# Minibinder substitutions against a RidA family protein

The target was a RidA family protein.

Target sequence: MAKQIIKTEQAPKAIGPYSQAVKVDNLLFISGQIPVHPTTNSIPITIEEQTHQVMINIEAILLEAQLNWDNVIKSTIYLTDMNDFTKVNDIYASYFSSFYPARECVQVVALPKNVSVEISVIASEEK

Starting binder sequence: SSEELIEEIEELIEEIVNGILIVEMLIKRMKRFGASENMVKQIRELVEEVKERAEELEELLKKLS

Structure prediction before any mutation:
Amino acid sequence: MAKQIIKTEQAPKAIGPYSQAVKVDNLLFISGQIPVHPTTNSIPITIEEQTHQVMINIEAILLEAQLNWDNVIKSTIYLTDMNDFTKVNDIYASYFSSFYPARECVQVVALPKNVSVEISVIASEEK
Amino acid sequence: SSEELIEEIEELIEEIVNGILIVEMLIKRMKRFGASENMVKQIRELVEEVKERAEELEELLKKLS
Repeated sequence: MAKQIIKTEQAPKAIGPYSQAVKVDNLLFISGQIPVHPTTNSIPITIEEQTHQVMINIEAILLEAQLNWDNVIKSTIYLTDMNDFTKVNDIYASYFSSFYPARECVQVVALPKNVSVEISVIASEEK
Repeated sequence: SSEELIEEIEELIEEIVNGILIVEMLIKRMKRFGASENMVKQIRELVEEVKERAEELEELLKKLS
């Protein structure tokens, strides 16, 4: 039951006291991703662009662990404005093909770097 | 003022670049996983936003002349 650190250059580097993801047994815990581009460090302005950047960052971490969106069993979506929910939801759905994971979505007062969306996921090697 | 217009132009250019970077990443994703109707729709919406920003950039440049 050893912990395994998962890390990739294709997602924003962990700058702080956290890992991009940690794998224990068959479960992968991915840190909340914010819409930072992994190479340029830019943050896109619109919620649509931000949501795509977040999903792409999560996907890079999944792929490094040799998983994909079908392995995701739980998603947590943090928004600073619940009025963005429909736009975020439409984009989020476009990354799944077979089924959707368990999910929660909450509005918070603020997110790091004043972004509008953050998403964390739990994935399992067993579908 | 000219200064305000230049600042607006700089912001708009940054928005265009960010939009293109997202489109580029999604195209790479499609090369890896294949196209789906939903993902193509998402990309087309992003491209339309880039087009609108490019049109706005042209209009701002006219104001400087």

All structures and effects described here were predicted by computation and assessed at the binding interface, not measured.

## Opposite ends of the interface

The first variant combined M39V and Q42Y in binder helix 2. Predicted binding was reduced relative to the parent sequence, meaning the best design so far, here the starting one. Binder M39 had rested against target Y95, whereas the shorter valine found no stable partner. Binder Y42 kept the glutamine's contacts with target H52 and I91 and added a hydrogen bond to the backbone of target D90. Losing the methionine's reach may have outweighed that gain, but neither substitution was tested alone. Both were discarded.

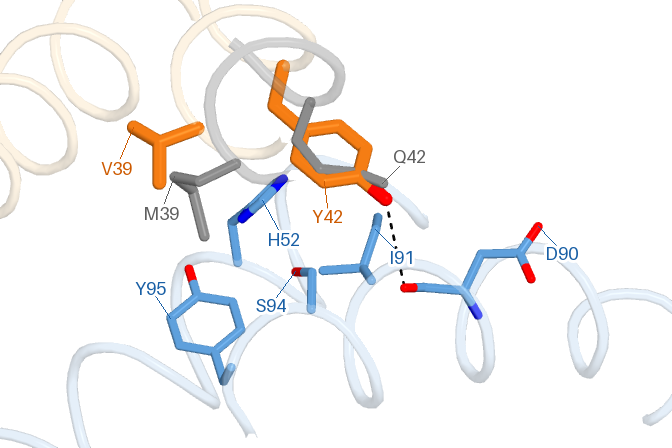
Binder Q42Y and M39V near target H52, D90, I91 and Y95, with old side chains gray, new ones orange and target residues blue. Throughout, dashed lines are the polar contacts of just the one model drawn; the description keeps to bonds found in a majority of the models.

N18D, in helix 1, left predicted binding essentially unchanged. Like asparagine, the similarly shaped aspartate hydrogen-bonded to target S42 and lay against target P44. The added charge appeared to matter little, and the parent sequence kept N18.

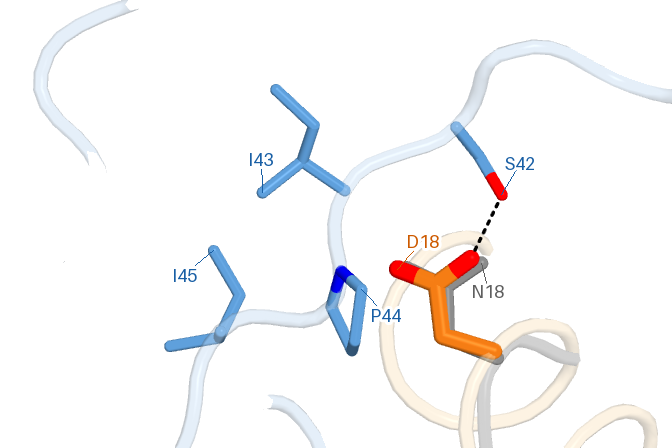
Binder N18D beside target loop residues S42, I43, P44 and I45.

## The center, around target E49, H52 and I56

With I22Q, predicted binding was greatly reduced. Binder I22, in helix 1, had fitted against target E49, H52 and Q53, and the variant could not be placed reliably on the target. Although those residues are polar, their carbon stems and ring offer surfaces that probably suited a compact hydrophobic side chain better than a flexible amide.

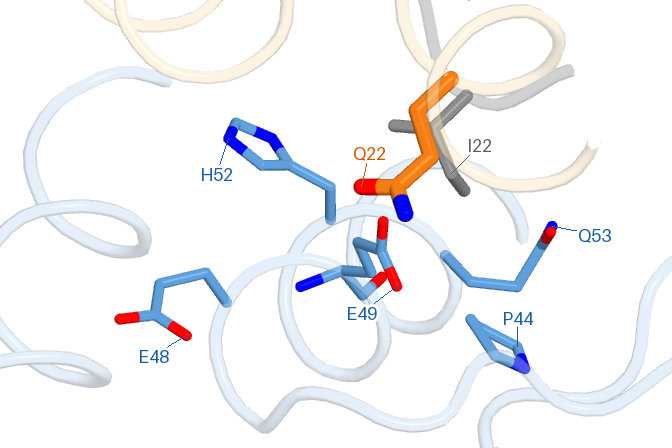
Binder I22Q, overlaid on the parent pose, near target E49, H52 and Q53.

One helical turn along, M25N also sharply reduced predicted binding. The methionine had spanned target H37, Q53 and I56, while the variant had no dependable binding arrangement. Asparagine was probably too short and polar to cover the hydrophobic target I56.

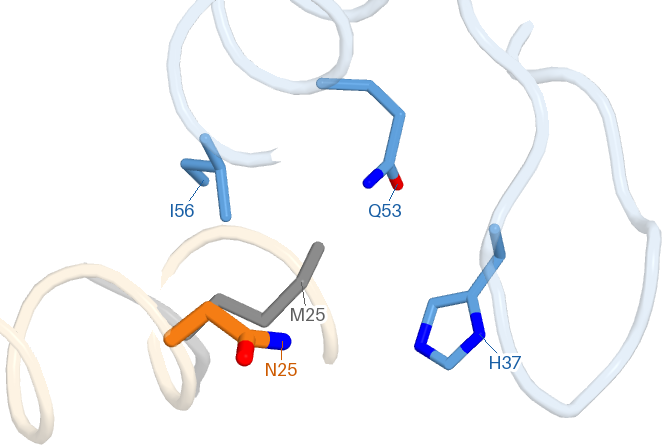
Binder M25N, overlaid on the parent pose, with target H37, Q53 and I56.

Pairing G19Y in helix 1 with R53Q in helix 2 greatly reduced predicted binding. Binder G19 had only grazed target E49, with which binder R53 formed a salt bridge. The variant's placement was uncertain. Tyrosine may have crowded the space left by glycine, and neutral glutamine could not replace the arginine's charge, so either change could have been responsible.

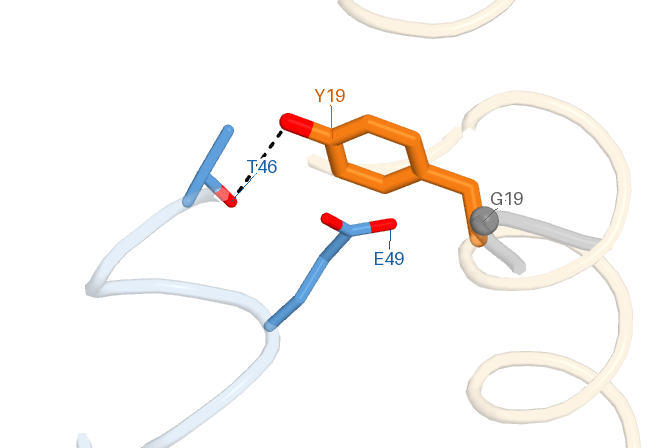
Binder G19Y near target T46 and E49.

Predicted binding was much reduced by L26R with L46I. Binder L26, in helix 1, had sat against target H52 and I56, while binder L46, in helix 2, lightly brushed target E49 and H52. No convincing complex emerged. Burying a charge beside target I56 was one plausible cost, although isoleucine's different branching could also have disturbed the fit.

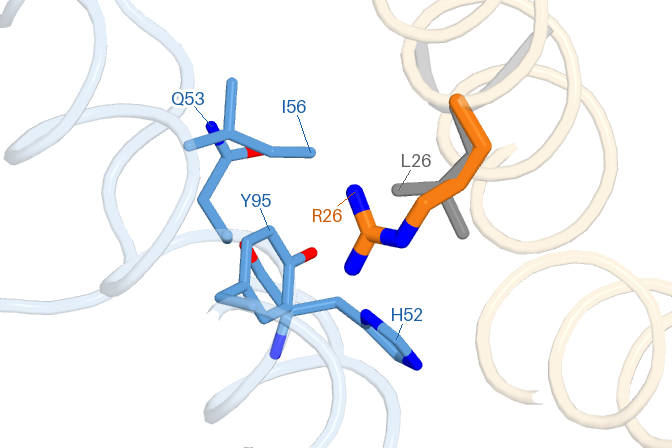
Binder L26R, overlaid on the parent pose, among target H52, Q53, I56 and Y95.

The helix 2 substitutions L46H and R53Y together reduced predicted binding by a wide margin. Histidine put a polar ring where leucine had skimmed target E49 and H52, and tyrosine removed the charge that had paired with target E49. With the variant's orientation unresolved, these remained possible causes only.

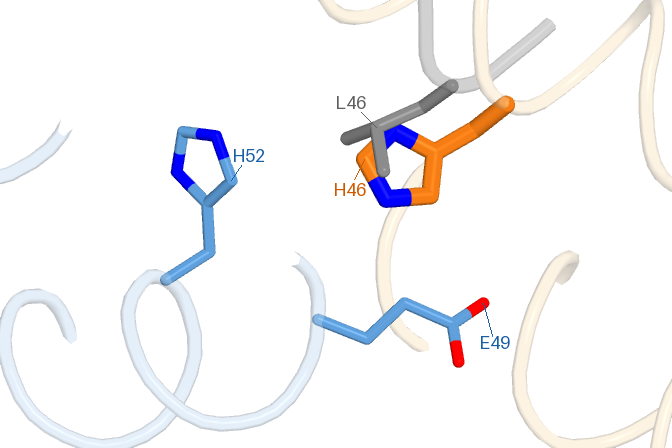
Binder L46H next to target E49 and H52.

A variant carrying L26F and R32V, both in helix 1, showed strongly reduced predicted binding. Its contacts could not be assigned with confidence. Phenylalanine preserved hydrophobicity but may have been too bulky for the leucine's place against target H52 and I56. Valine, meanwhile, may have fallen short of target L63, which binder R32 had reached.

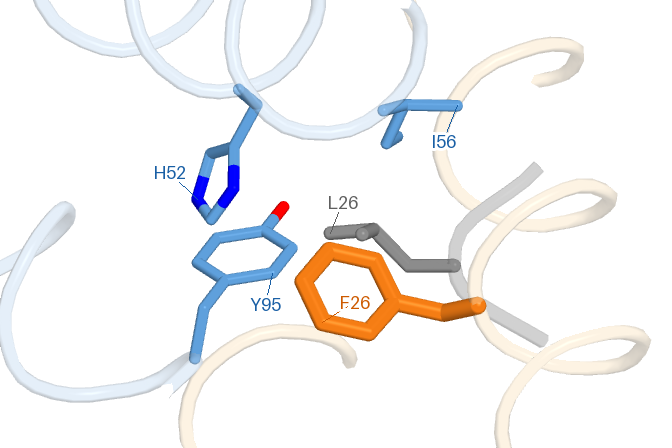
Binder L26F with target H52, I56 and Y95.

L46F with E49I, in helix 2, reduced predicted binding. Binder E49 had been close to the like charges of target E48 and E49, so isoleucine should have eased repulsion. Even so, the variant had no well-defined position on the target. The larger ring at binder position 46, near target E49 and H52, or a poor fit of the branched isoleucine may have outweighed that relief.

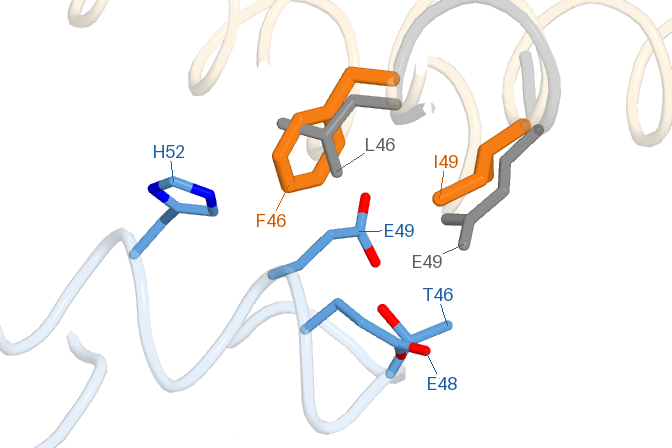
Binder L46F and E49I near target T46, E48, E49 and H52.

When L46F came with R53K instead, predicted binding was greatly reduced, and the placement was again unreliable. Lysine retained a positive charge but may have lacked arginine's geometry for the salt bridge to target E49. Both variants containing L46F lost ground, which cast suspicion on the ring without isolating its effect.

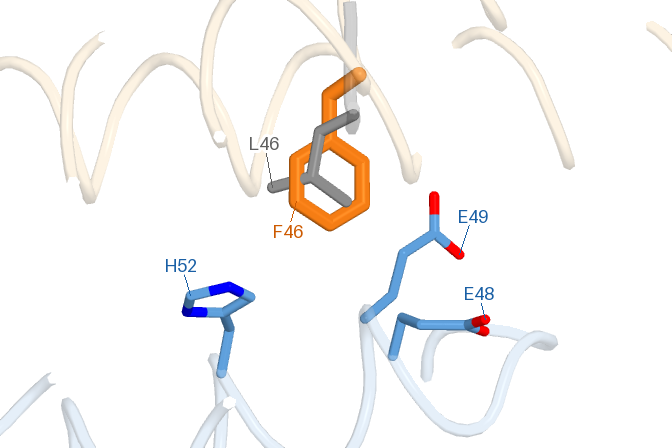
Binder L46F beside target E48, E49 and H52.

Combining G19R and Q42V left predicted binding much reduced. Binder Q42 had reached target H52 and I91, probably a long stretch for valine, which also favors helices less. Arginine at binder position 19 might have paired with target E49, but no trustworthy arrangement was found. As with G19Y, there may have been too little room.

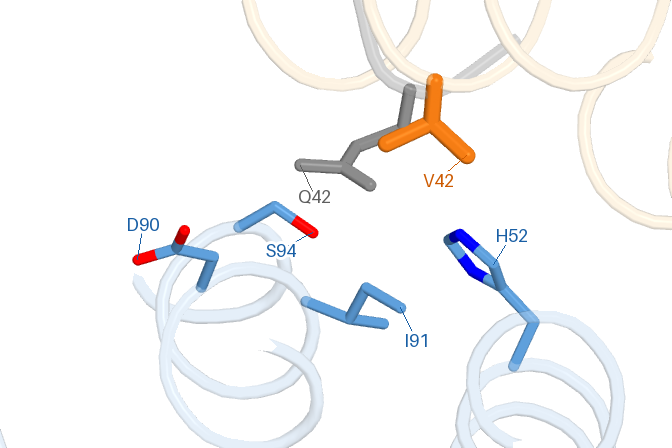
Binder Q42V, overlaid on the parent pose, near target H52, D90, I91 and S94.

## Across the target helices, from E48 to Y95

F33L in helix 1 and M39Y in helix 2 together reduced predicted binding. Binder F33 had covered target E59 and L63, whereas leucine only just reached E59. Binder Y39 lost the methionine's contact with target Y95, as valine had, suggesting that flexibility mattered there as well as size. New hydrogen bonds, from binder N18 to the target I43 backbone and binder Q42 to target S94, apparently did not offset the lost packing, which extended to binder I22, N38 and Q42. The starting design remained the parent sequence.

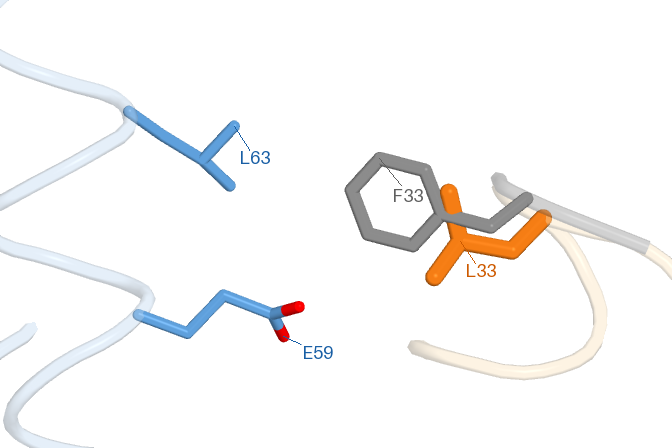
Binder F33L with target E59 and L63.

With Q42H and E49M in helix 2, predicted binding was greatly improved. Binder H42 kept the contacts with target H52 and I91 and extended them to D90. Binder M49 lay against target E48, replacing a carboxylate that had faced two acidic residues. Binder L46 also settled onto target E49, while binder I22 lost touch with target H52. Relief of repulsion and broader packing probably helped, but the two contributions could not be separated. Removing the same charge had not sufficed when E49I accompanied L46F. The Q42H and E49M variant became the parent sequence.

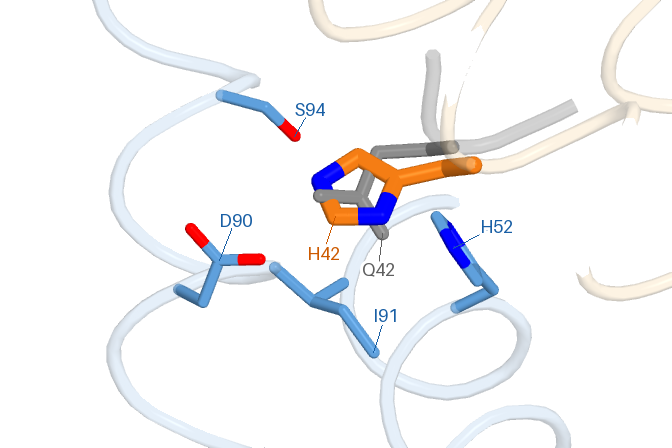
Binder Q42H among target H52, D90, I91 and S94.

On that background, M25Y in helix 1 improved predicted binding. Tyrosine gave up the methionine's contact with target H37, kept the one with target I56 and added a hydrogen bond to target E59. Its ring apparently supplied the hydrophobic cover that asparagine could not, while carrying a hydroxyl out to the carboxylate. Surrounding contacts shifted too: binder E14 hydrogen-bonded to target S42 and binder I22 regained target H52, while binder L26 left target I56 and binder F33 left target L63. M25Y joined the parent sequence.

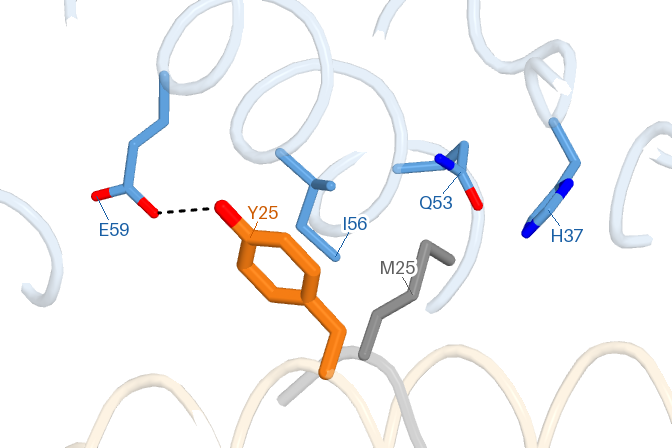
Binder M25Y with target H37, Q53, I56 and E59.

Predicted binding was reduced when R29K in helix 1 accompanied H42M in helix 2. Lysine preserved the arginine's salt bridge to target E59 and its contact with target Y95. Binder M42 touched target H52, I91 and S94 but lost target D90, including a backbone hydrogen bond that histidine made in the parent sequence. Binder L26 and M39 also parted from target H52 and Y95, respectively. The lost hydrogen bond pointed toward H42M, although R29K could not be excluded. Neither was kept.

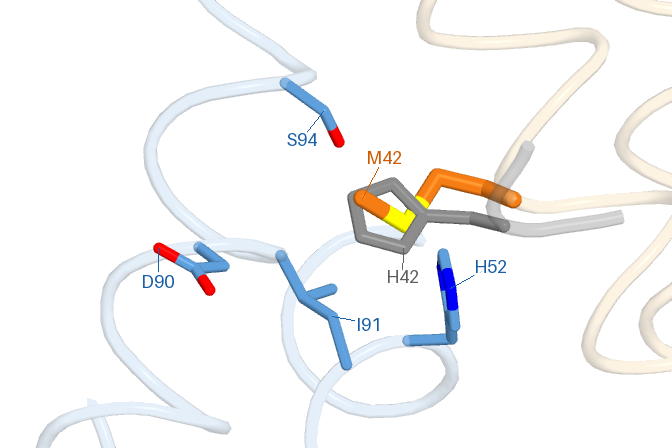
Binder H42M near target H52, D90, I91 and S94.

## The target loop, from H37 to I45

E15Q with L21F, both in helix 1, left predicted binding about the same. Binder Q15 kept the glutamate's contact with target I45, added P44 and hydrogen-bonded to the backbones of target I43 and I45. Binder F21 extended the leucine's contact with target H37 to P38 and Q53. The contacts did not explain the lack of gain, and the parent sequence stayed as it was.

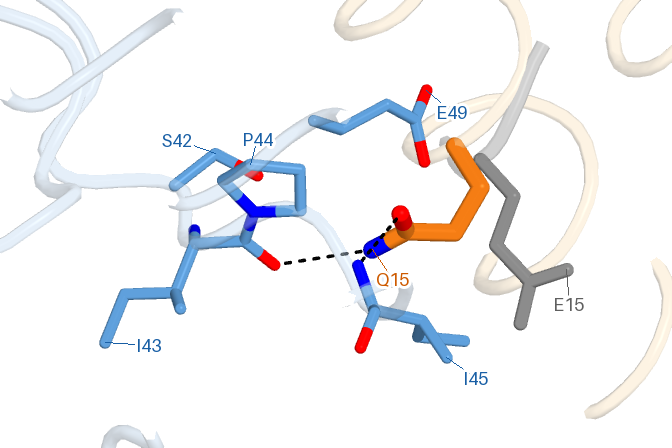
Binder E15Q beside target S42, I43, P44 and I45.

## The whole interface

The best design carried M25Y, Q42H and E49M. Its interface was modelled with confidence, and its predicted binding was greatly improved over the start.

Final binder sequence: SSEELIEEIEELIEEIVNGILIVEYLIKRMKRFGASENMVKHIRELVEMVKERAEELEELLKKLS

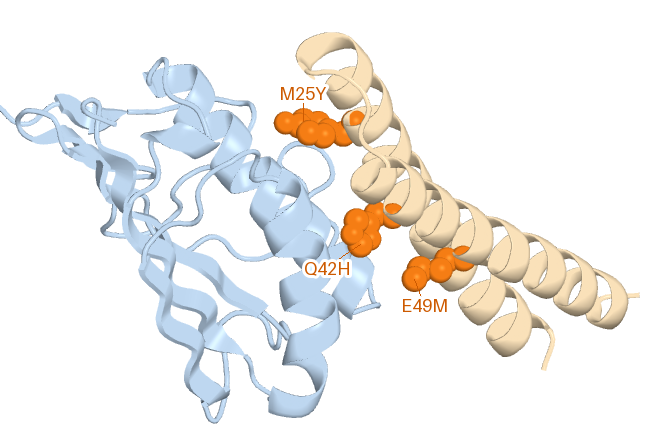
The final complex, with the target pale blue, the binder pale orange and the M25Y, Q42H and E49M side chains as orange spheres.

On binder helix 1, the predictions favored aliphatic I22 and L26 around target H52, and a tyrosine at position 25 that covered target I56 while bonding to E59. On helix 2, they favored flexible M39 against target Y95, H42 bridging target H52, D90 and I91, a leucine at 46, and uncharged M49 beside target E48 and E49. Binder R29 and R53 supplied salt bridges to target E59 and E49, respectively. Toward the target loop, binder positions 15, 18 and 21 tolerated the substitutions tried without benefit.

The predictions most clearly disfavored polar amides at binder positions 22 and 25. Paired substitutions argued more tentatively against bulk at binder 19, rings at 46, charge or extra bulk at 26, replacing M39 or R53, and leaving an acidic residue at 49 facing the target's glutamates.